# Side-chain requirements of a nanobody interface with a PqqD family protein

A binder at this site has to cover a largely helical surface on which nonpolar side chains lie among amides, histidines and charged groups. The chemical problem is to bury the former while leaving the latter access to partners or to water. The target was a PqqD family protein from Eubacteriales, possibly a single domain of it, and the binder was a 118-residue nanobody (VHH). All structures and binding outcomes here were predicted computationally, and none was measured.

Target sequence: MIFNKVENSYIGLLREETDGTRLFYPRAHSKPHFMNKTVYEIWDLIDNRSAQEIVNILKHKYPGVSEQRLLNDVNHTIAYLLNLEMIREVK

Starting nanobody: EVQLVESGGGLVQPGGSLRLSCAASGYISSDFLFGWYRQAPGKGREFVAAITSGGTALYADSVKGRFTISRDNSKNTVYLQMNSLRAEDTAVYYCAAMGRGSYDFDYWGQGTQVTVSS

The two are predicted to dock like this:
Amino acid sequence: MIFNKVENSYIGLLREETDGTRLFYPRAHSKPHFMNKTVYEIWDLIDNRSAQEIVNILKHKYPGVSEQRLLNDVNHTIAYLLNLEMIREVK
Amino acid sequence: EVQLVESGGGLVQPGGSLRLSCAASGYISSDFLFGWYRQAPGKGREFVAAITSGGTALYADSVKGRFTISRDNSKNTVYLQMNSLRAEDTAVYYCAAMGRGSYDFDYWGQGTQVTVSS
């Protein structure tokens, strides 16, 4: 599966807060949400990429982290963002 | 406030099939994300599949084409149909749930054992 961001799927600038989190408001859900650093890094890489392609990029940045742990984090984040309708499968 | 109970595990030969069920009870919203994770002895917990409130399914590459996740919102039940089972699928399988406003899976079942052996 290949994923991309949904246009106009949130409100806000995704500005980094004091603790490194980023506040946003999904248009499909009215409550405020926060992206921690890991979620934001993965979200930023969702640009016509598969989960494995994202993991391959992150392996270079985090060589001490196992591929299985990166796969878990990436799949978790993709599922989360899909459920918020902030990303979609590219056909 | 949410309880998840897995069932349907067991012993099966390689190439066989099992269907796991995860019954959710308590305060459940239609916007919940459900997932299946597994943990083999001596290994960390591994993502298997997830299904969104809108019915979109996501699979780990290791199970894609063999496993199918589905949900029946009228019964508050999530299913994992496991086909073409292999020895490496041997694990305890956990159902997990996340509310739309949460990043974490806050609710986990006790697990159901799947053993693939001849």

Residues are numbered sequentially along each chain, without an antibody numbering scheme. In the starting model, binder L33 in CDR1 and T52 and L58 in CDR2 lay against the target helix that carries A79, L82 and N83, while binder D31 and S53 hydrogen-bonded to N83. CDR3 covered target H76 and Y80, and the framework reached target Q68 and N72. Each mutant was made from, and compared with, the best design so far, called the reference.

## 1. L58->H + S102->T + F105->G

This mutant underperformed the starting design in silico by a wide margin. Binder L58 had filled a mostly nonpolar patch formed by target F3, N75, I78 and A79, while binder F105 had rested on target H76 and S102 had grazed target Y80. The mutant could not be placed reliably. A more polar residue at 58 and the loss of the ring at 105 were both plausible causes, but their effects could not be separated.

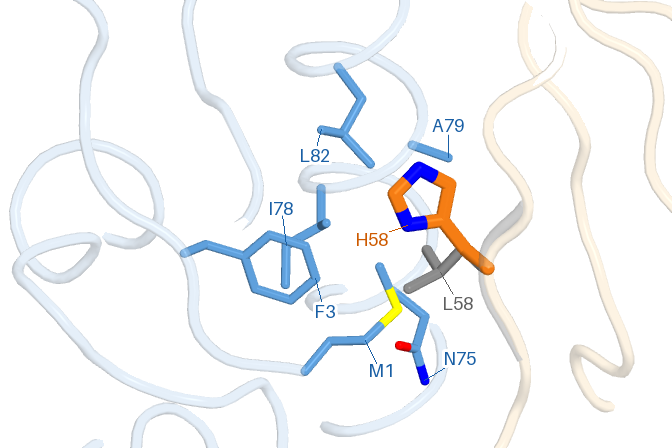
L58->H is overlaid on the earlier pose near target F3, N75, I78 and A79, with the old side chain gray, the new one orange and target residues blue. Here and below, any dashes link polar atoms that lie close in one sampled model; some don't hold up in repeat predictions, and the text doesn't count them.

## 2. L58->D

With L58->D alone, the nanobody was predicted to bind far more weakly. No dependable pose emerged to replace the leucine's packing against target F3, N75, I78 and A79. Aspartate is branched like leucine, but its charge is costly to remove from water, and this patch probably offered nothing in return.

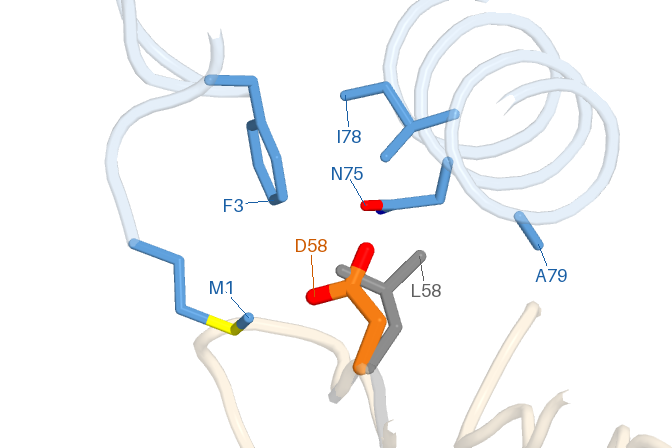
L58->D is superimposed on the earlier pose beside target F3, N75, I78 and A79.

## 3. D31->N + A57->T + F105->W

The modelled interface improved, and this mutant became the reference. Binder N31 kept the backbone hydrogen bond to target N83, T57 only brushed target M1 as the alanine had, and W105 took over the packing on target H76. Elsewhere, binder F47 stopped packing against target N72. A broader ring at 105 or the removal of a charge at 31 may have helped, but the contacts did not explain the gain.

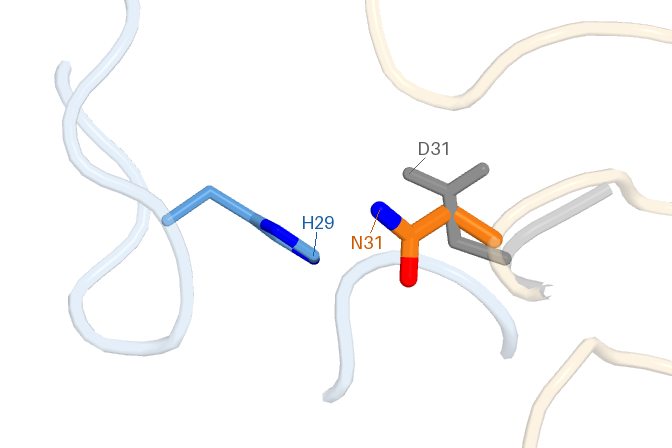
D31->N is shown with target H29.

## 4. L33->Y

L33->Y was expected to give a much weaker binder. The leucine had sat against target A79 and N83, and the tyrosine mutant had no well-defined binding mode. Alanine lets a partner come close to the helix backbone, so there was probably too little room for a long, rigid phenol.

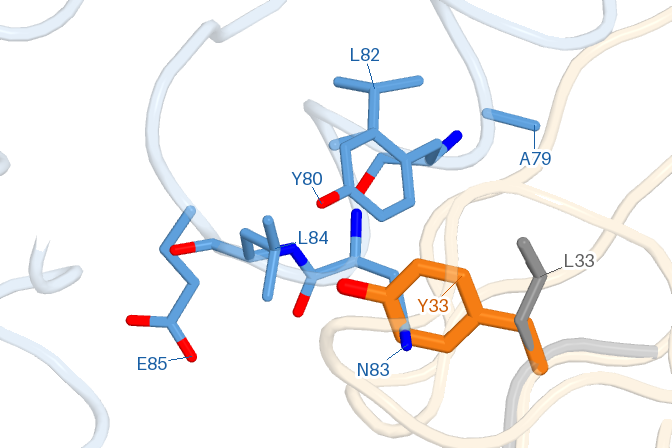
L33->Y is laid onto the earlier pose near target A79, Y80, L82 and N83.

## 5. L58->D

Repeated on the newer reference, L58->D made the modelled interface deteriorate sharply. The leucine had still occupied the patch around target F3 and I78, and the aspartate mutant again lacked a reliable pose. The mutations adopted in mutant 3 did not offset its cost.

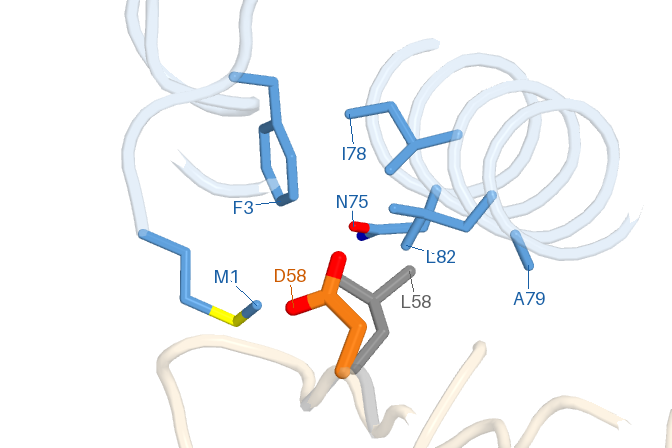
L58->D is overlaid on the earlier pose among target F3, N75, I78, A79 and L82.

## 6. L33->F + G101->S + W105->F

Predicted binding was far weaker for this combination. In the reference, binder L33 met target A79 and N83, G101 lightly touched target H33, and W105 covered target H76; the mutant's contacts could not be established. Phenylalanine at 105 had been compatible with the starting pose, so suspicion fell on aromatic bulk at 33, as in mutant 4, or on the loss of glycine's flexibility at 101.

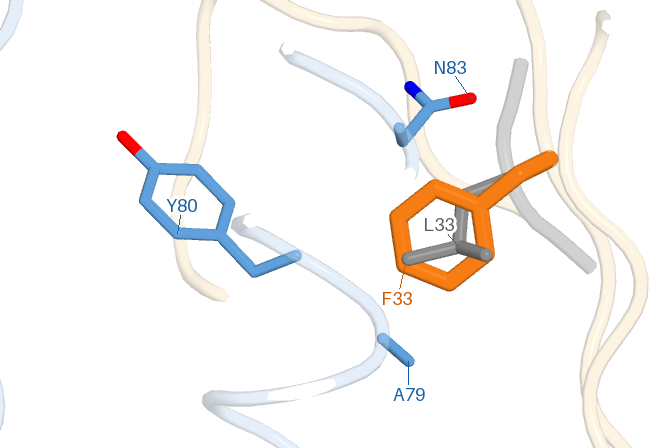
L33->F is shown with target A79, Y80 and N83.

## 7. F32->W + L33->Y + T52->I

The mutant greatly underperformed the reference in silico. All three side chains grew near target N83, which binder F32 had skimmed and L33 and T52 had packed against, and no trustworthy complex resulted. L33->Y had been highly damaging alone, so little could be inferred about the other two mutations.

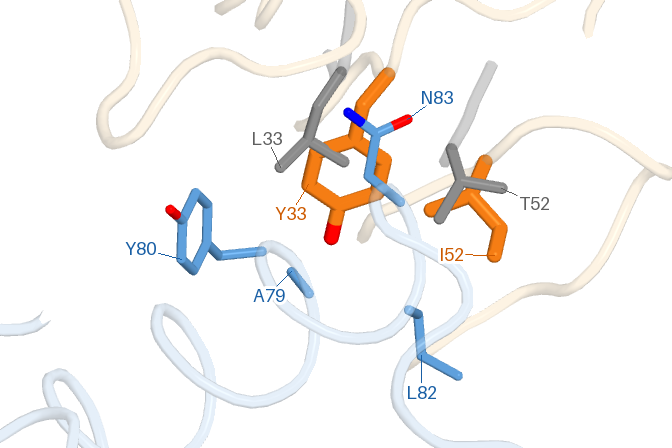
T52->I and L33->Y are shown with target A79, Y80, L82 and N83.

## 8. G54->R

The G54->R mutant was predicted to bind more tightly and was carried forward as the reference. The glycine had made no persistent target contact, whereas the arginine lay against target E85 and formed a salt bridge with it. The gain probably came from a long, positive side chain reaching this acidic loop residue just beyond the helix.

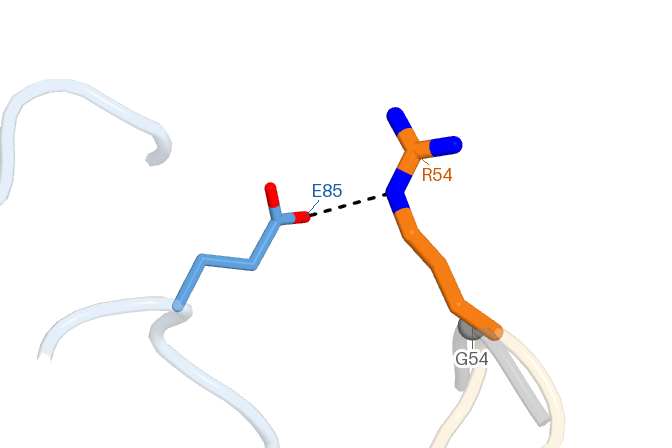
G54->R is shown with target E85.

## 9. N31->P + G55->S + W105->Y

The modelled interface deteriorated with these mutations. Binder P31 lost the backbone hydrogen bond to target N83, position 55 remained out of steady contact, and Y105 packed on target H76 as the tryptophan had. Proline restricts the backbone and lacks an amide hydrogen, which made N31->P the likeliest cause, although it was not tested alone.

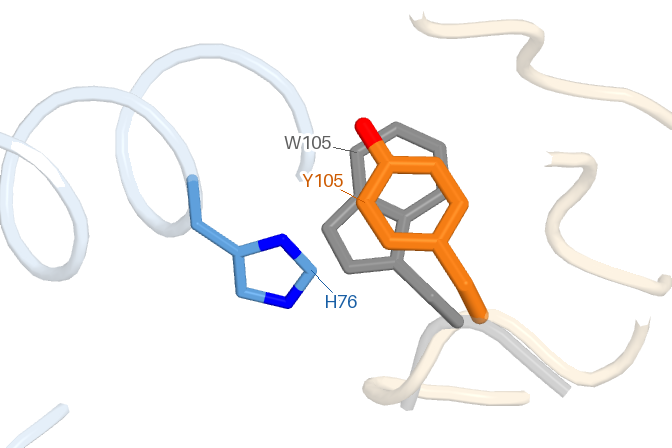
W105->Y is shown with target H76.

## 10. L33->H

Histidine at binder position 33 was predicted to weaken binding severely. The leucine's fit against target A79 and N83 gave way to an uncertain pose. Histidine is smaller than tyrosine, so size was probably not the whole problem. Every replacement tried here had a flat ring, which suggested that the site suited a branched aliphatic shape.

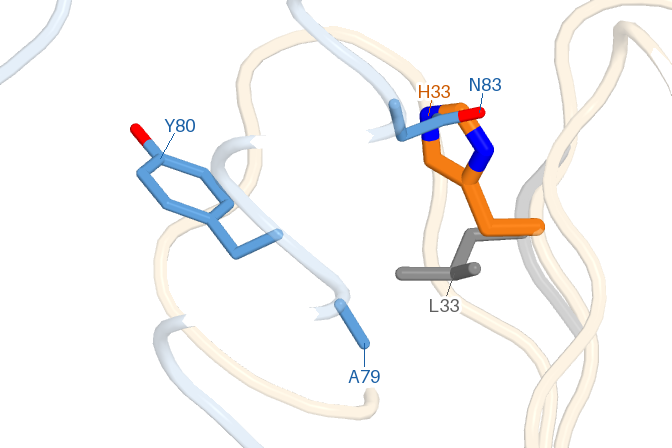
L33->H is superimposed on the earlier pose beside target A79, Y80 and N83.

## 11. F32->L + T52->L + Y103->M

This mutant was expected to be a far weaker binder. In the reference, binder Y103 packed against target V39, H76 and Y80, with a backbone hydrogen bond to H76 and a further hydrogen bond to T77. Binder T52 met target L82 and N83, while F32 had no lasting contact. The mutant could not be positioned with confidence. Methionine supplies neither tyrosine's ring nor its hydroxyl, but crowding by leucine at 52 could also have contributed.

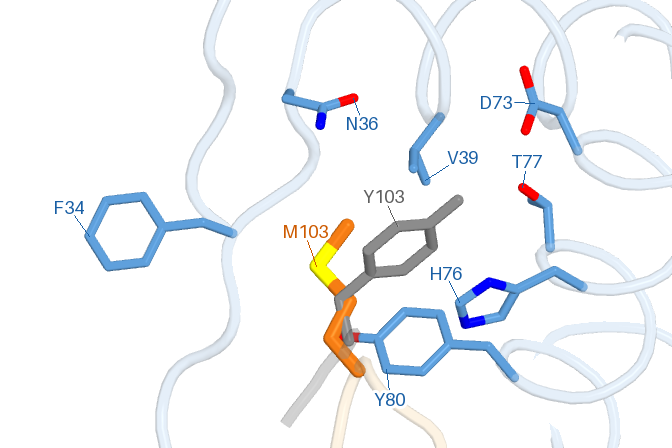
Y103->M is shown with target residues including V39, H76, T77 and Y80.

## 12. T56->R

T56->R left predicted binding essentially unchanged and was not retained. The threonine had leaned on target L82, whereas the arginine found no stable partner. That contact therefore appeared to contribute little.

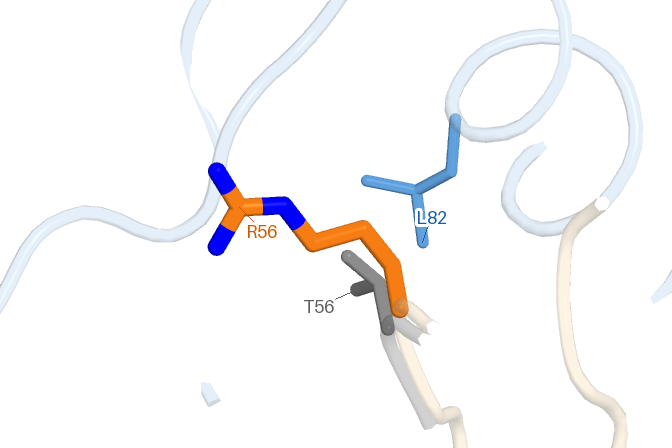
T56->R is shown with target L82.

## 13. R54->G + M98->E + W105->F

This combination underperformed in silico. Reverting binder position 54 removed the salt bridge to target E85, while E98 and F105 preserved packing on target Y80 and H76, respectively. Binder N31 gained contact with target H29, and Y103 gained packing on target T77 and a hydrogen bond to the backbone of target D73, but these did not compensate. In light of mutant 8, the lost salt bridge was a likely contributor, though the new charge at 98 and the smaller ring at 105 may have added to the cost.

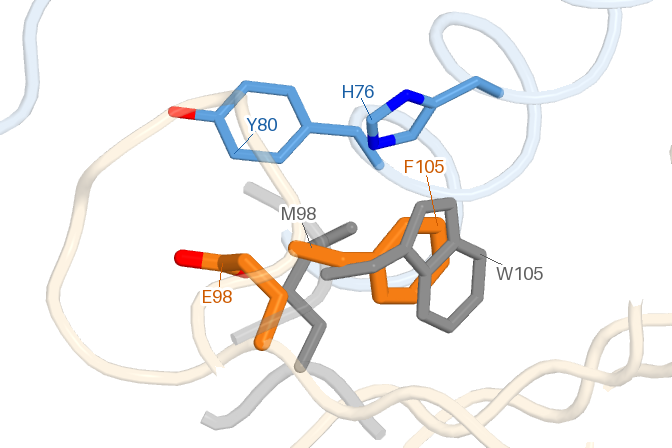
M98->E and W105->F are shown with target H76 and Y80.

## 14. T52->S

The modelled interface deteriorated greatly with T52->S. The threonine had packed on target L82 and N83, whereas serine reached only N83; binder Y103 meanwhile gained contact with target T77. Serine keeps the hydroxyl but lacks the methyl group, which probably filled the space beside L82 and may also have steadied CDR2. Losing an L82 contact thus accompanied a large penalty here and none at position 56.

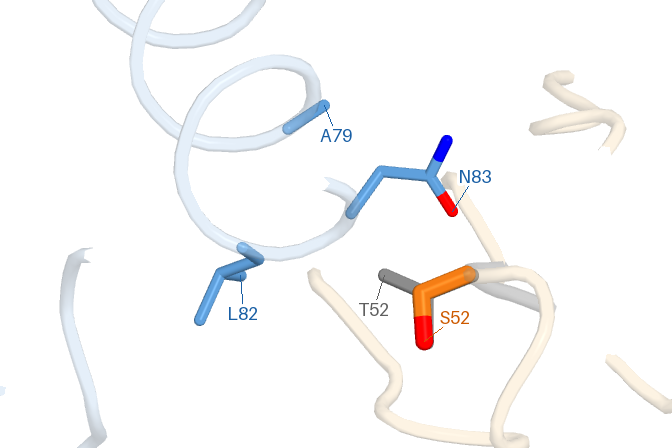
T52->S is shown with target A79, L82 and N83.

## 15. F32->K

F32->K performed about as well as the reference in silico and was not adopted. Neither side chain engaged the target consistently. This probably explained why a drastic chemical change was tolerated next to the sensitive binder L33.

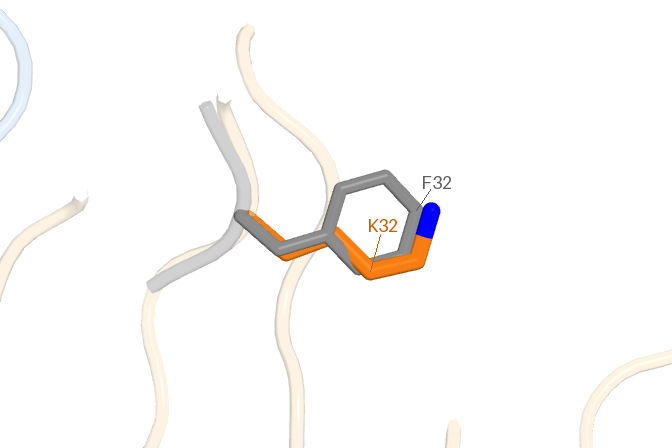
F32->K is shown with no target residue near enough to be drawn.

## 16. T56->R + M98->I + R100->P

The mutant outperformed the reference in silico and replaced it. Binder R56 gave up the contact with target L82. M98 had packed on target Y80, whereas I98 only grazed target H76; R100 had packed on target H29, whereas P100 only brushed target K31. These sparser contacts did not account for the improvement. Because T56->R alone had been neutral, the CDR3 mutations were the likelier source, perhaps through stiffening of the loop, but neither was isolated.

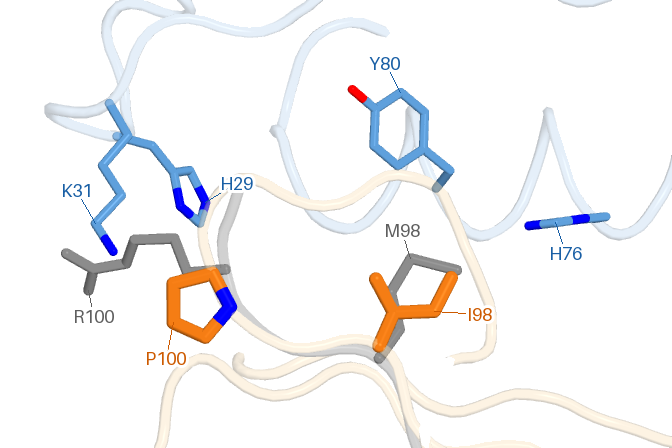
R100->P and M98->I are shown with target H29, K31, H76 and Y80.

## The resulting design and the target's preferences

Mutant 16 was the best design overall, carrying D31->N + G54->R + T56->R + A57->T + M98->I + R100->P + F105->W. Its interface was modelled with confidence, and it was predicted to bind far more tightly than the starting nanobody.

Final sequence: EVQLVESGGGLVQPGGSLRLSCAASGYISSNFLFGWYRQAPGKGREFVAAITSRGRTLYADSVKGRFTISRDNSKNTVYLQMNSLRAEDTAVYYCAAIGPGSYDWDYWGQGTQVTVSS

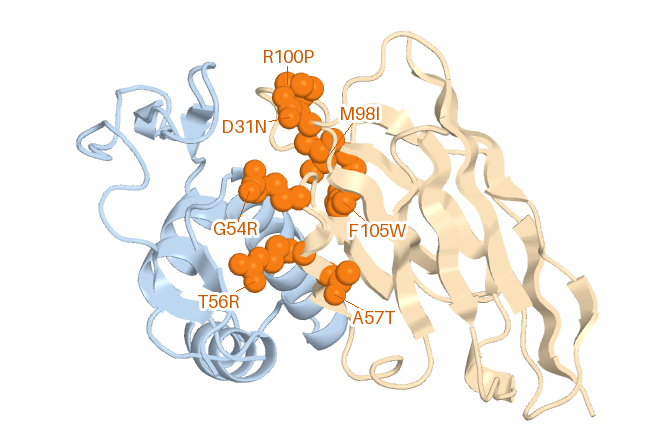
The final complex is shown with the target pale blue, the binder pale orange and the side chains that differ from the start as orange spheres.

The predictions favored a closely fitted binder core against the target helix: leucine at 33 on A79 and N83, threonine at 52 on L82 and N83, and leucine at 58 in the patch around F3 and I78. They also favored arginine at binder position 54, paired with target E85. The best models kept aromatic binder residues Y103 and W105 against target H76, hydrogen bonds from binder N31 and S53 to target N83, and backbone hydrogen bonds from framework R45 and F47 to target N72, although none of these was tested alone.

Binder positions 32 and 56 each tolerated a long, charged side chain, and the original contacts at 98 and 100 appeared dispensable. The predictions disfavored rings at 33, negative charge at 58 and loss of the methyl group at 52. Less certainly, since the evidence came from combined mutations, they also argued against proline at 31, larger side chains at 52, histidine at 58 and removal of the ring at 103 or 105.